# A helical minibinder for a Botrytis BTB domain-containing protein

Target, a BTB domain-containing protein from Botrytis, possibly a single domain of it: MKFFEAFPCKYTIEVTEGAETIDFFVQWLYTPGRFFKVPEIKTVLDLWLFAGRIKCTKLQNYSMDFIQKYYYQDAEFMDLVDLKYVASATKHECGKYNVLREFCALQLHYQNENEDREAVRHALLDSSDIIDLYLEYEKVYCLDTESDPRSPTTSPCQFHVYVTNKDLEDCQTKLE

Starting minibinder: GLDVEEAKRLIRGDKLEELRAVLDRYADEITIDIAAELLRFAIEEGKSDDIKNVIKEHLFIAIRRYRRERRQ

The two are predicted to dock like this:
Amino acid sequence: MKFFEAFPCKYTIEVTEGAETIDFFVQWLYTPGRFFKVPEIKTVLDLWLFAGRIKCTKLQNYSMDFIQKYYYQDAEFMDLVDLKYVASATKHECGKYNVLREFCALQLHYQNENEDREAVRHALLDSSDIIDLYLEYEKVYCLDTESDPRSPTTSPCQFHVYVTNKDLEDCQTKLE
Amino acid sequence: GLDVEEAKRLIRGDKLEELRAVLDRYADEITIDIAAELLRFAIEEGKSDDIKNVIKEHLFIAIRRYRRERRQ
């Protein structure tokens, strides 16, 4: 399904996202506000990026909640393949504030300190993008956190995007 | 003091022990930015893990020094 029409019947909005990403966006629009099928995590990462491009803050925040929950429920660390993907996909935002990059930077540091050290340190040898992401913790975010970035009880809205007061109100309602 | 271009020449030439000696000698002058620059250079040049690990060791020394100073 095309994302939307700008002009009657003469235009299609060209989207660069994969068909699966668009399918889950459509599900989310018409449910509304949730996924009926369980998406692959890479699709949700793509949804976050897509939602940012179309300025759909609700989808961005829903996608982030899904990402945190996904990695928290399995009690496994975030896959370095996924971290490399985000680092590469958001490379042009290096040095700019981006909450998905912030989540991934904090998660990368959490994993370096919590028994995934060898995998993290090996990834630093393979990817300049991972080096940049790792160093953003030190330079851009400057957070000294011992909390698990994935945790819904300690970090429930930490990585949400707030463009309007409605975005903030939605987050405050969730916390209550 | 530390000569970043000399370090890059040692990296490019696969001079592992000379690189280690230079980085160890001038460790207090190696900032996070310098270590990251050298590590990215080694990755771009396709150097061995041995070369990259020596630089990575100094990257983490610089990170620990930065964190210690920030706490004060």

The site is a mostly helical patch where the target's hydrophobic L124, L125, I131, Y134 and L135 lie among the charged R121, D132, E138 and K139. The 72-residue binder meets it with helices 3 and 4. Throughout, residues numbered above 100 are the target's, and all others are the binder's.

All structures and binding outcomes here are computer predictions rather than measurements. Each variant is compared with the parent sequence, meaning the best design up to that point.

## The contact face of helices 3 and 4

R67K, near the end of helix 4, makes predicted binding weaker. Arginine forms a salt bridge with the target's E138 and a hydrogen bond to H109, while lysine keeps only the bridge. Arginine's broad guanidinium group probably serves two partners better in this setting, and R67 stays.

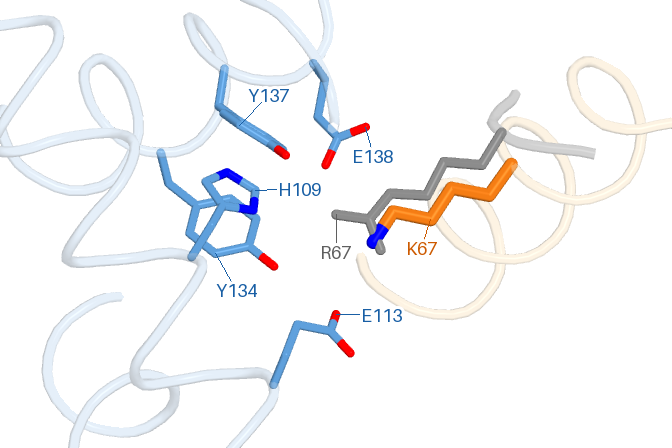
R67K near the target's H109 and E138, with the old side chain gray, the new one orange and target residues blue. In every panel, a dashed line is a polar contact in that particular model; the text follows the consensus of the predictions, so the two can differ.

With I43Y in helix 3 and K52Y and I63R in helix 4, predicted binding is far weaker. In the parent sequence, I43 and K52 rest against L125, K52 also bonds to its backbone, and I63 lies on Y134. The variant cannot be placed reliably and is dropped. Added bulk and charge may disrupt this hydrophobic fit, though no single change can be blamed.

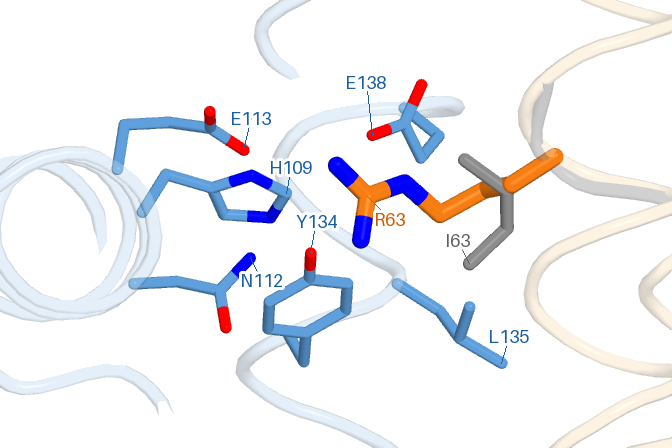
I63R, overlaid on the parent's pose, near the target's Y134, L135 and E138.

The predicted effect of N53H, F60M and Y66R, all in helix 4, is strongly negative. N53 only grazes L125, but F60 nestles among R121, L124 and Y134, and Y66 lies against E138 and bonds to its backbone. Losing both aromatic rings is a plausible cause, although this discarded variant gives no dependable structure to examine.

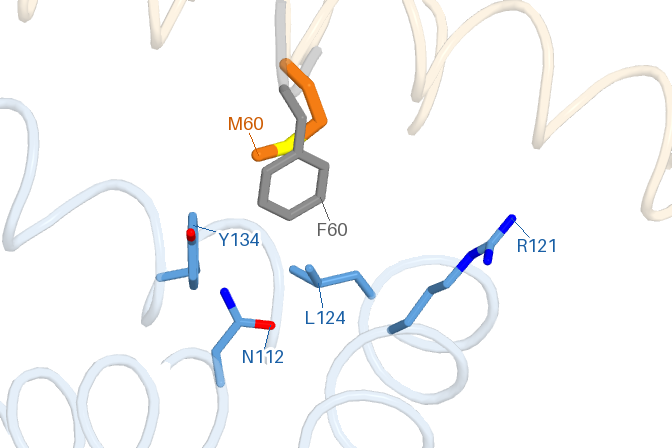
F60M among the target's N112, R121, L124 and Y134.

Combining D33Y and R40Y in helix 3 with Y66K also leaves predicted binding far weaker. Tyrosines cannot reproduce the salt bridges from D33 to K139 and from R40 to D132, which suggests that charge pairing helps position helix 3. However, Y66 changes too and the variant's placement is uncertain. The starting sequence remains the parent.

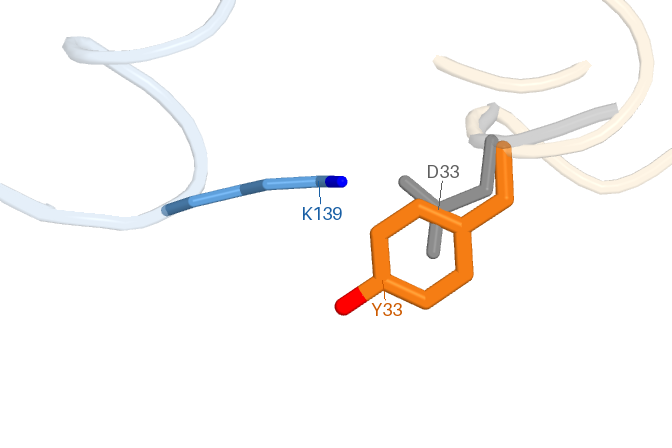
D33Y, overlaid on the parent's pose, beside the target's K139.

K56A, midway along helix 4, makes predicted binding stronger and is carried forward. Lysine lies against R121 and L125, whereas alanine just brushes L125. Removing a positive charge beside the target's arginine may be worth more than the lost packing.

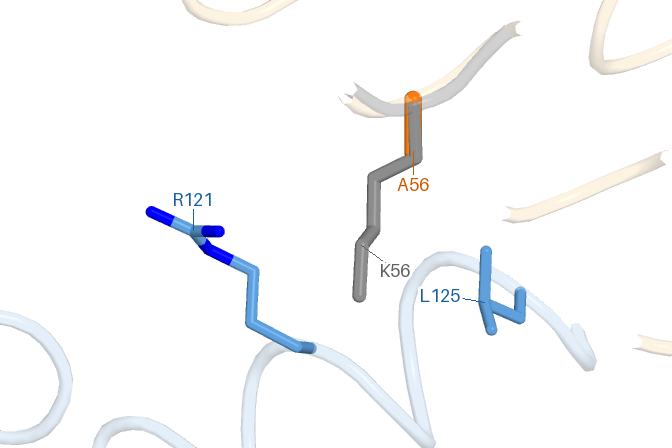
K56A beside the target's R121 and L125.

## The end of helix 4 and its aromatic residues

When R67K is made alongside A56, the predicted effect is positive, and it joins the parent sequence. Here arginine bridges to E138 but already lacks the H109 bond, so it may have less to lose. Lysine instead settles against Y141. The contacts explain the gain poorly, since D33 loses its salt bridge, R70 loses a bond to E138's backbone, and R64 approaches the like-charged R117. The same change can evidently have opposite effects in different backgrounds.

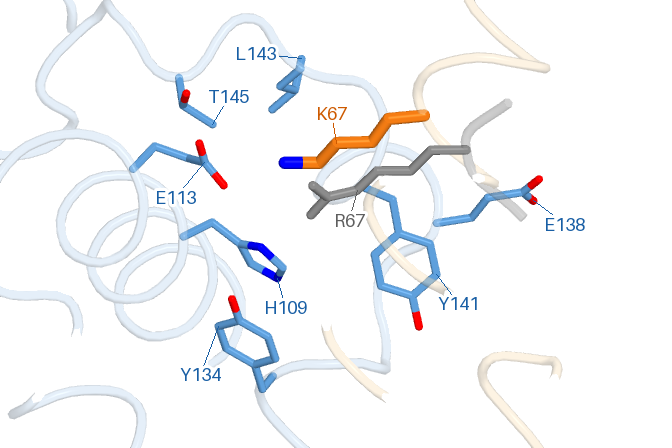
R67K with the target's E113, E138, Y141 and L143.

R71L, at the tip of helix 4, gives weaker predicted binding and is set aside. Neither side chain holds a lasting contact with the target, and the D33 bridge to K139 actually returns. The cause is unclear, though a leucine without a partner has little to offer.

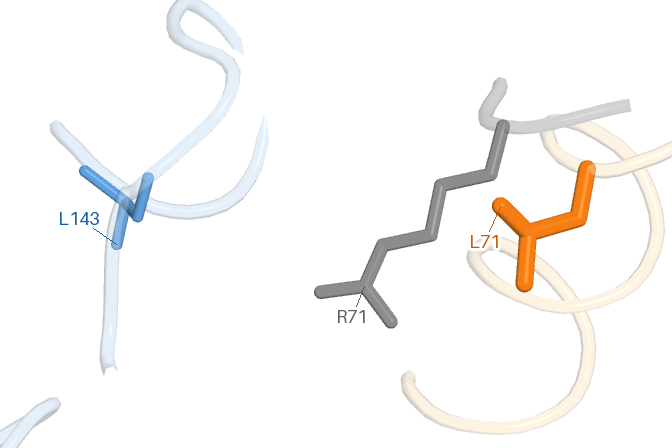
R71L and the target's L143.

Predicted binding is much weaker for the variant carrying N53G, F60Q and Y66W, and none is kept. Position 53 remains at the fringe of R121 and L125. Q60 trades the ring's packing against L124 and Y134 for contact with R121 and hydrogen bonds to N112 and the backbone of R117. W66 touches E138 and C142 but lacks tyrosine's hydrogen bond. Polar bonds may be a poor substitute for burying F60, but the three effects cannot be separated here.

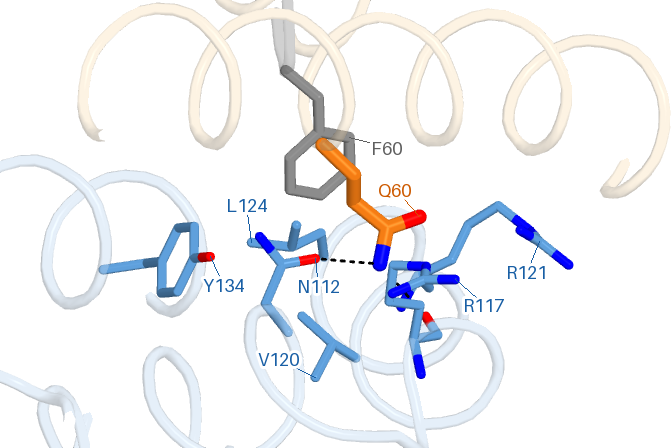
F60Q among the target's N112, R117, R121, L124 and Y134.

## Helix 4 between the target's R121 and E138

E57D shortens an acidic side chain in helix 4, and predicted binding is about the same. Glutamate has no stable partner, while aspartate forms a salt bridge with R121. N53 also bonds to R121, and the D33 bridge returns. Exposed polar pairs compete with water, which may explain why they add so little. The parent sequence keeps E57.

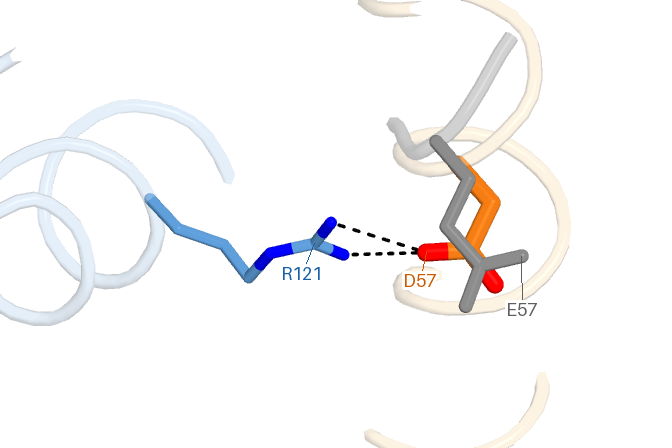
E57D next to the target's R121.

Y66W alone has a negative predicted effect. Tyrosine hydrogen-bonds to E138 and lies against both E138 and Y141, while tryptophan shifts onto K139. The larger ring, lacking a hydroxyl, seems to fit less well despite salt bridges gained by D33 and K67. Y66 is retained.

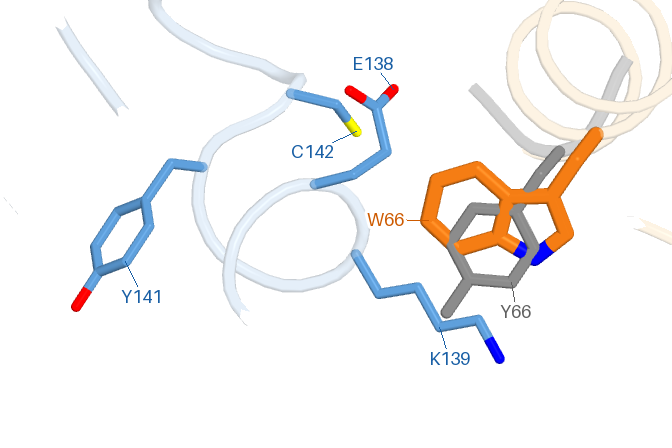
Y66W with the target's E138, K139, Y141 and C142.

With N53S, predicted binding is far weaker, so asparagine stays. Both side chains merely skim R121 and L125, and the shifts elsewhere, including salt bridges for D33 and K67, look harmless. The contacts do not account for this loss.

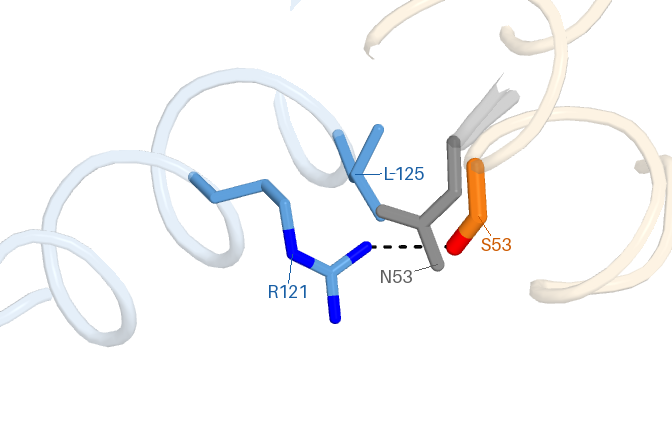
N53S near the target's R121 and L125.

E57D, I63L and R71L together make predicted binding stronger, and this variant becomes the parent sequence. D57 pairs with R121, as does N53 through a hydrogen bond. L63 sits against L135, which isoleucine hardly reaches, and L71 finds L143 in a target loop. On helix 3, I32 and D33 engage K139. In the previous parent, E57D alone is neutral and R71L alone is unfavorable, so leucine's different branching at 63 may seat the helix in a way that lets them contribute. That remains an inference, since I63L is not tested alone.

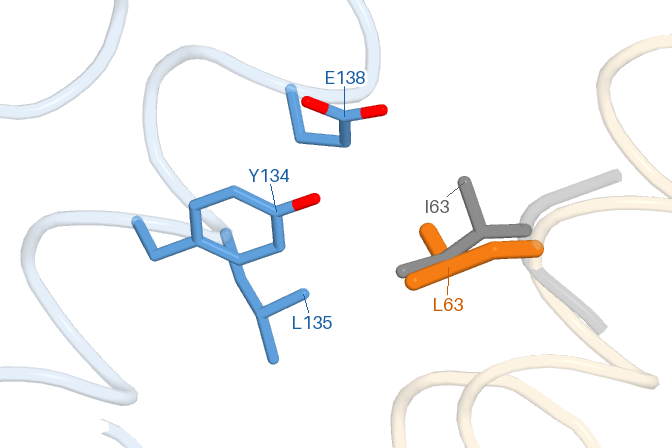
I63L beside the target's Y134, L135 and E138.

## Around the target's R121, L135 and K139

In this new background, the predicted effect of N53S is neutral, and it is not adopted. Serine loses the side-chain hydrogen bond to R121, but the bond from the binder's backbone survives. With D57 also holding R121, the side chain at 53 may matter less than before.

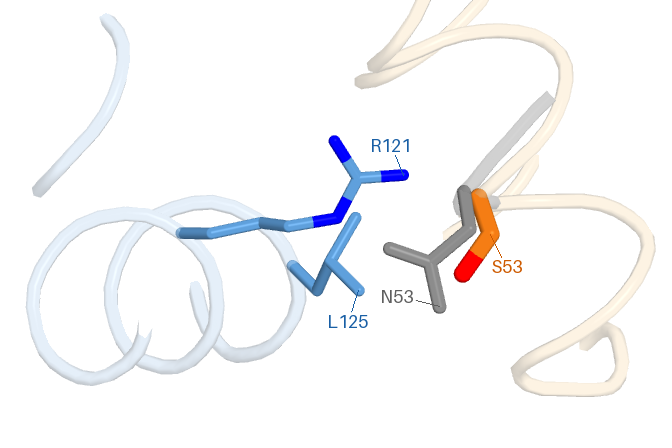
N53S with the target's R121 and L125.

L59A, in the middle of helix 4, makes predicted binding weaker. Leucine covers L135, which alanine cannot reach, and L63 also slips from L135 toward E138. The two leucines appear to work as a hydrophobic pair, and L59 stays.

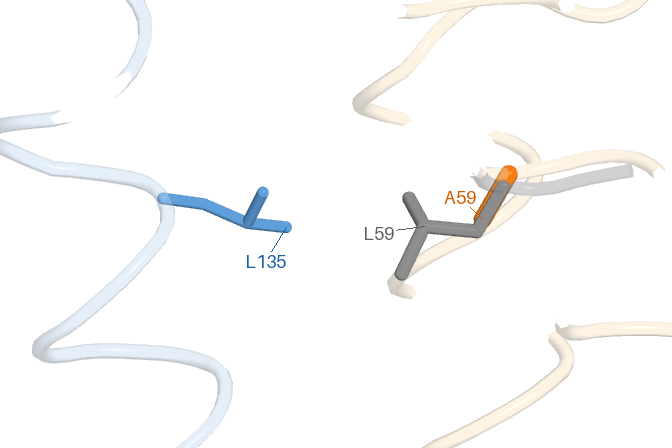
L59A beside the target's L135.

D33E in helix 3 leaves predicted binding essentially unchanged. Either acid forms the salt bridge with K139, suggesting that charge matters more than length here. The parent sequence keeps D33.

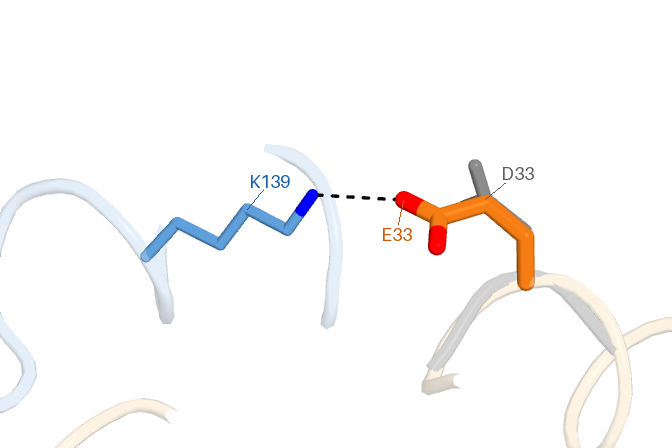
D33E next to the target's K139.

For N53G, predicted binding is again about level, and N53 remains. Glycine has no side chain yet preserves the backbone hydrogen bond to R121, supporting the idea that the main chain suffices in this background.

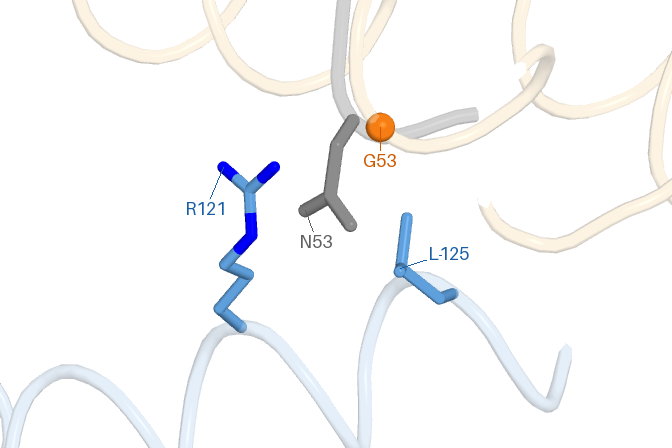
N53G near the target's R121 and L125.

## The patches at the target's L125 and L143

K52E, K67L and L71A, spread along helix 4, have a strongly negative predicted effect and are dropped. In the parent sequence, K52 touches L125 and bonds to its backbone, K67 bridges to E113, and both K67 and L71 lean on L143. The variant has no trustworthy bound arrangement. Reversing one charge, removing another and trimming a leucine may loosen both ends of the helix at once.

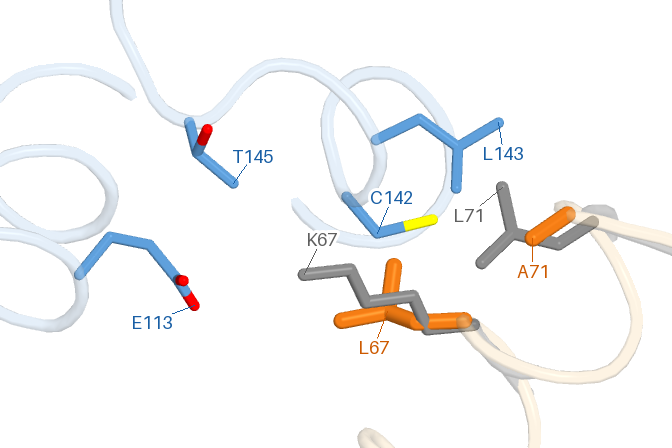
K67L and L71A, overlaid on the parent's pose, near the target's E113, C142 and L143.

With I43T, D57N and F60M, predicted binding is far weaker, and the parent sequence stands. T43 keeps isoleucine's contact with S127 but loses L125. N57 offers R121 a hydrogen bond in place of a salt bridge, and M60 only skims L124, where phenylalanine packs. Thinner hydrophobic coverage is a likely contributor, though each change's share is unknown.

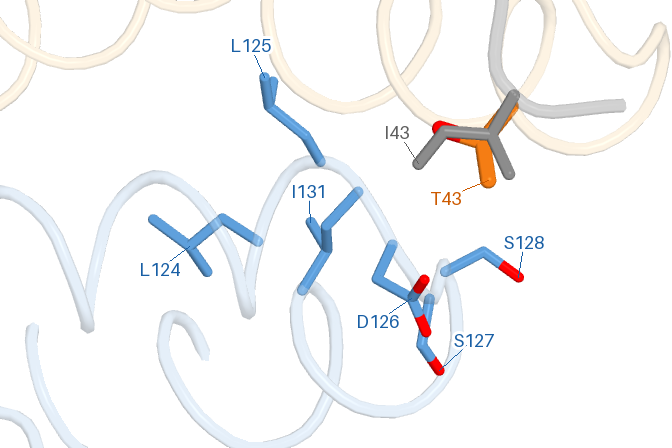
I43T among the target's L125, S127, S128 and I131.

## What the target wants from a binder

The best design carries K56A, E57D, I63L, R67K and R71L. Its predicted binding is far stronger than that of the starting sequence, and its interface is modelled with confidence.

Final sequence: GLDVEEAKRLIRGDKLEELRAVLDRYADEITIDIAAELLRFAIEEGKSDDIKNVIADHLFIALRRYKRERLQ

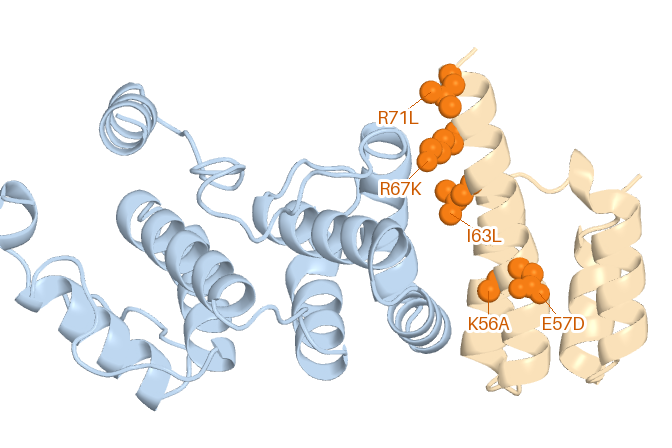
The final complex, with the target pale blue, the binder pale orange and side chains that differ from the start as orange spheres.

The predictions favor a hydrophobic face spanning two helices. On helix 3, I32, L39 and I43 meet the target's L135, I131 and L125 respectively. On helix 4, L59 and L63 cover L135, F60 covers L124, and L71 reaches L143. L59 has the support of a single change, as does tyrosine over tryptophan at 66, whereas the case for I43 and F60 rests on combined changes.

Around that face, the favored design matches the target's charges: either acid at 33 for K139, arginine at 40 for D132, aspartate at 57 for R121, and lysine at 67 for E113. K52 donates a hydrogen bond to the backbone of L125, and alanine is preferred to lysine at 56, beside R121.

The predictions argue against trimming the hydrophobic side chains or replacing several anchoring residues at once. Positions 53, 67 and 71 respond differently as the rest of the helix changes, so a result there needs checking again in each new parent sequence.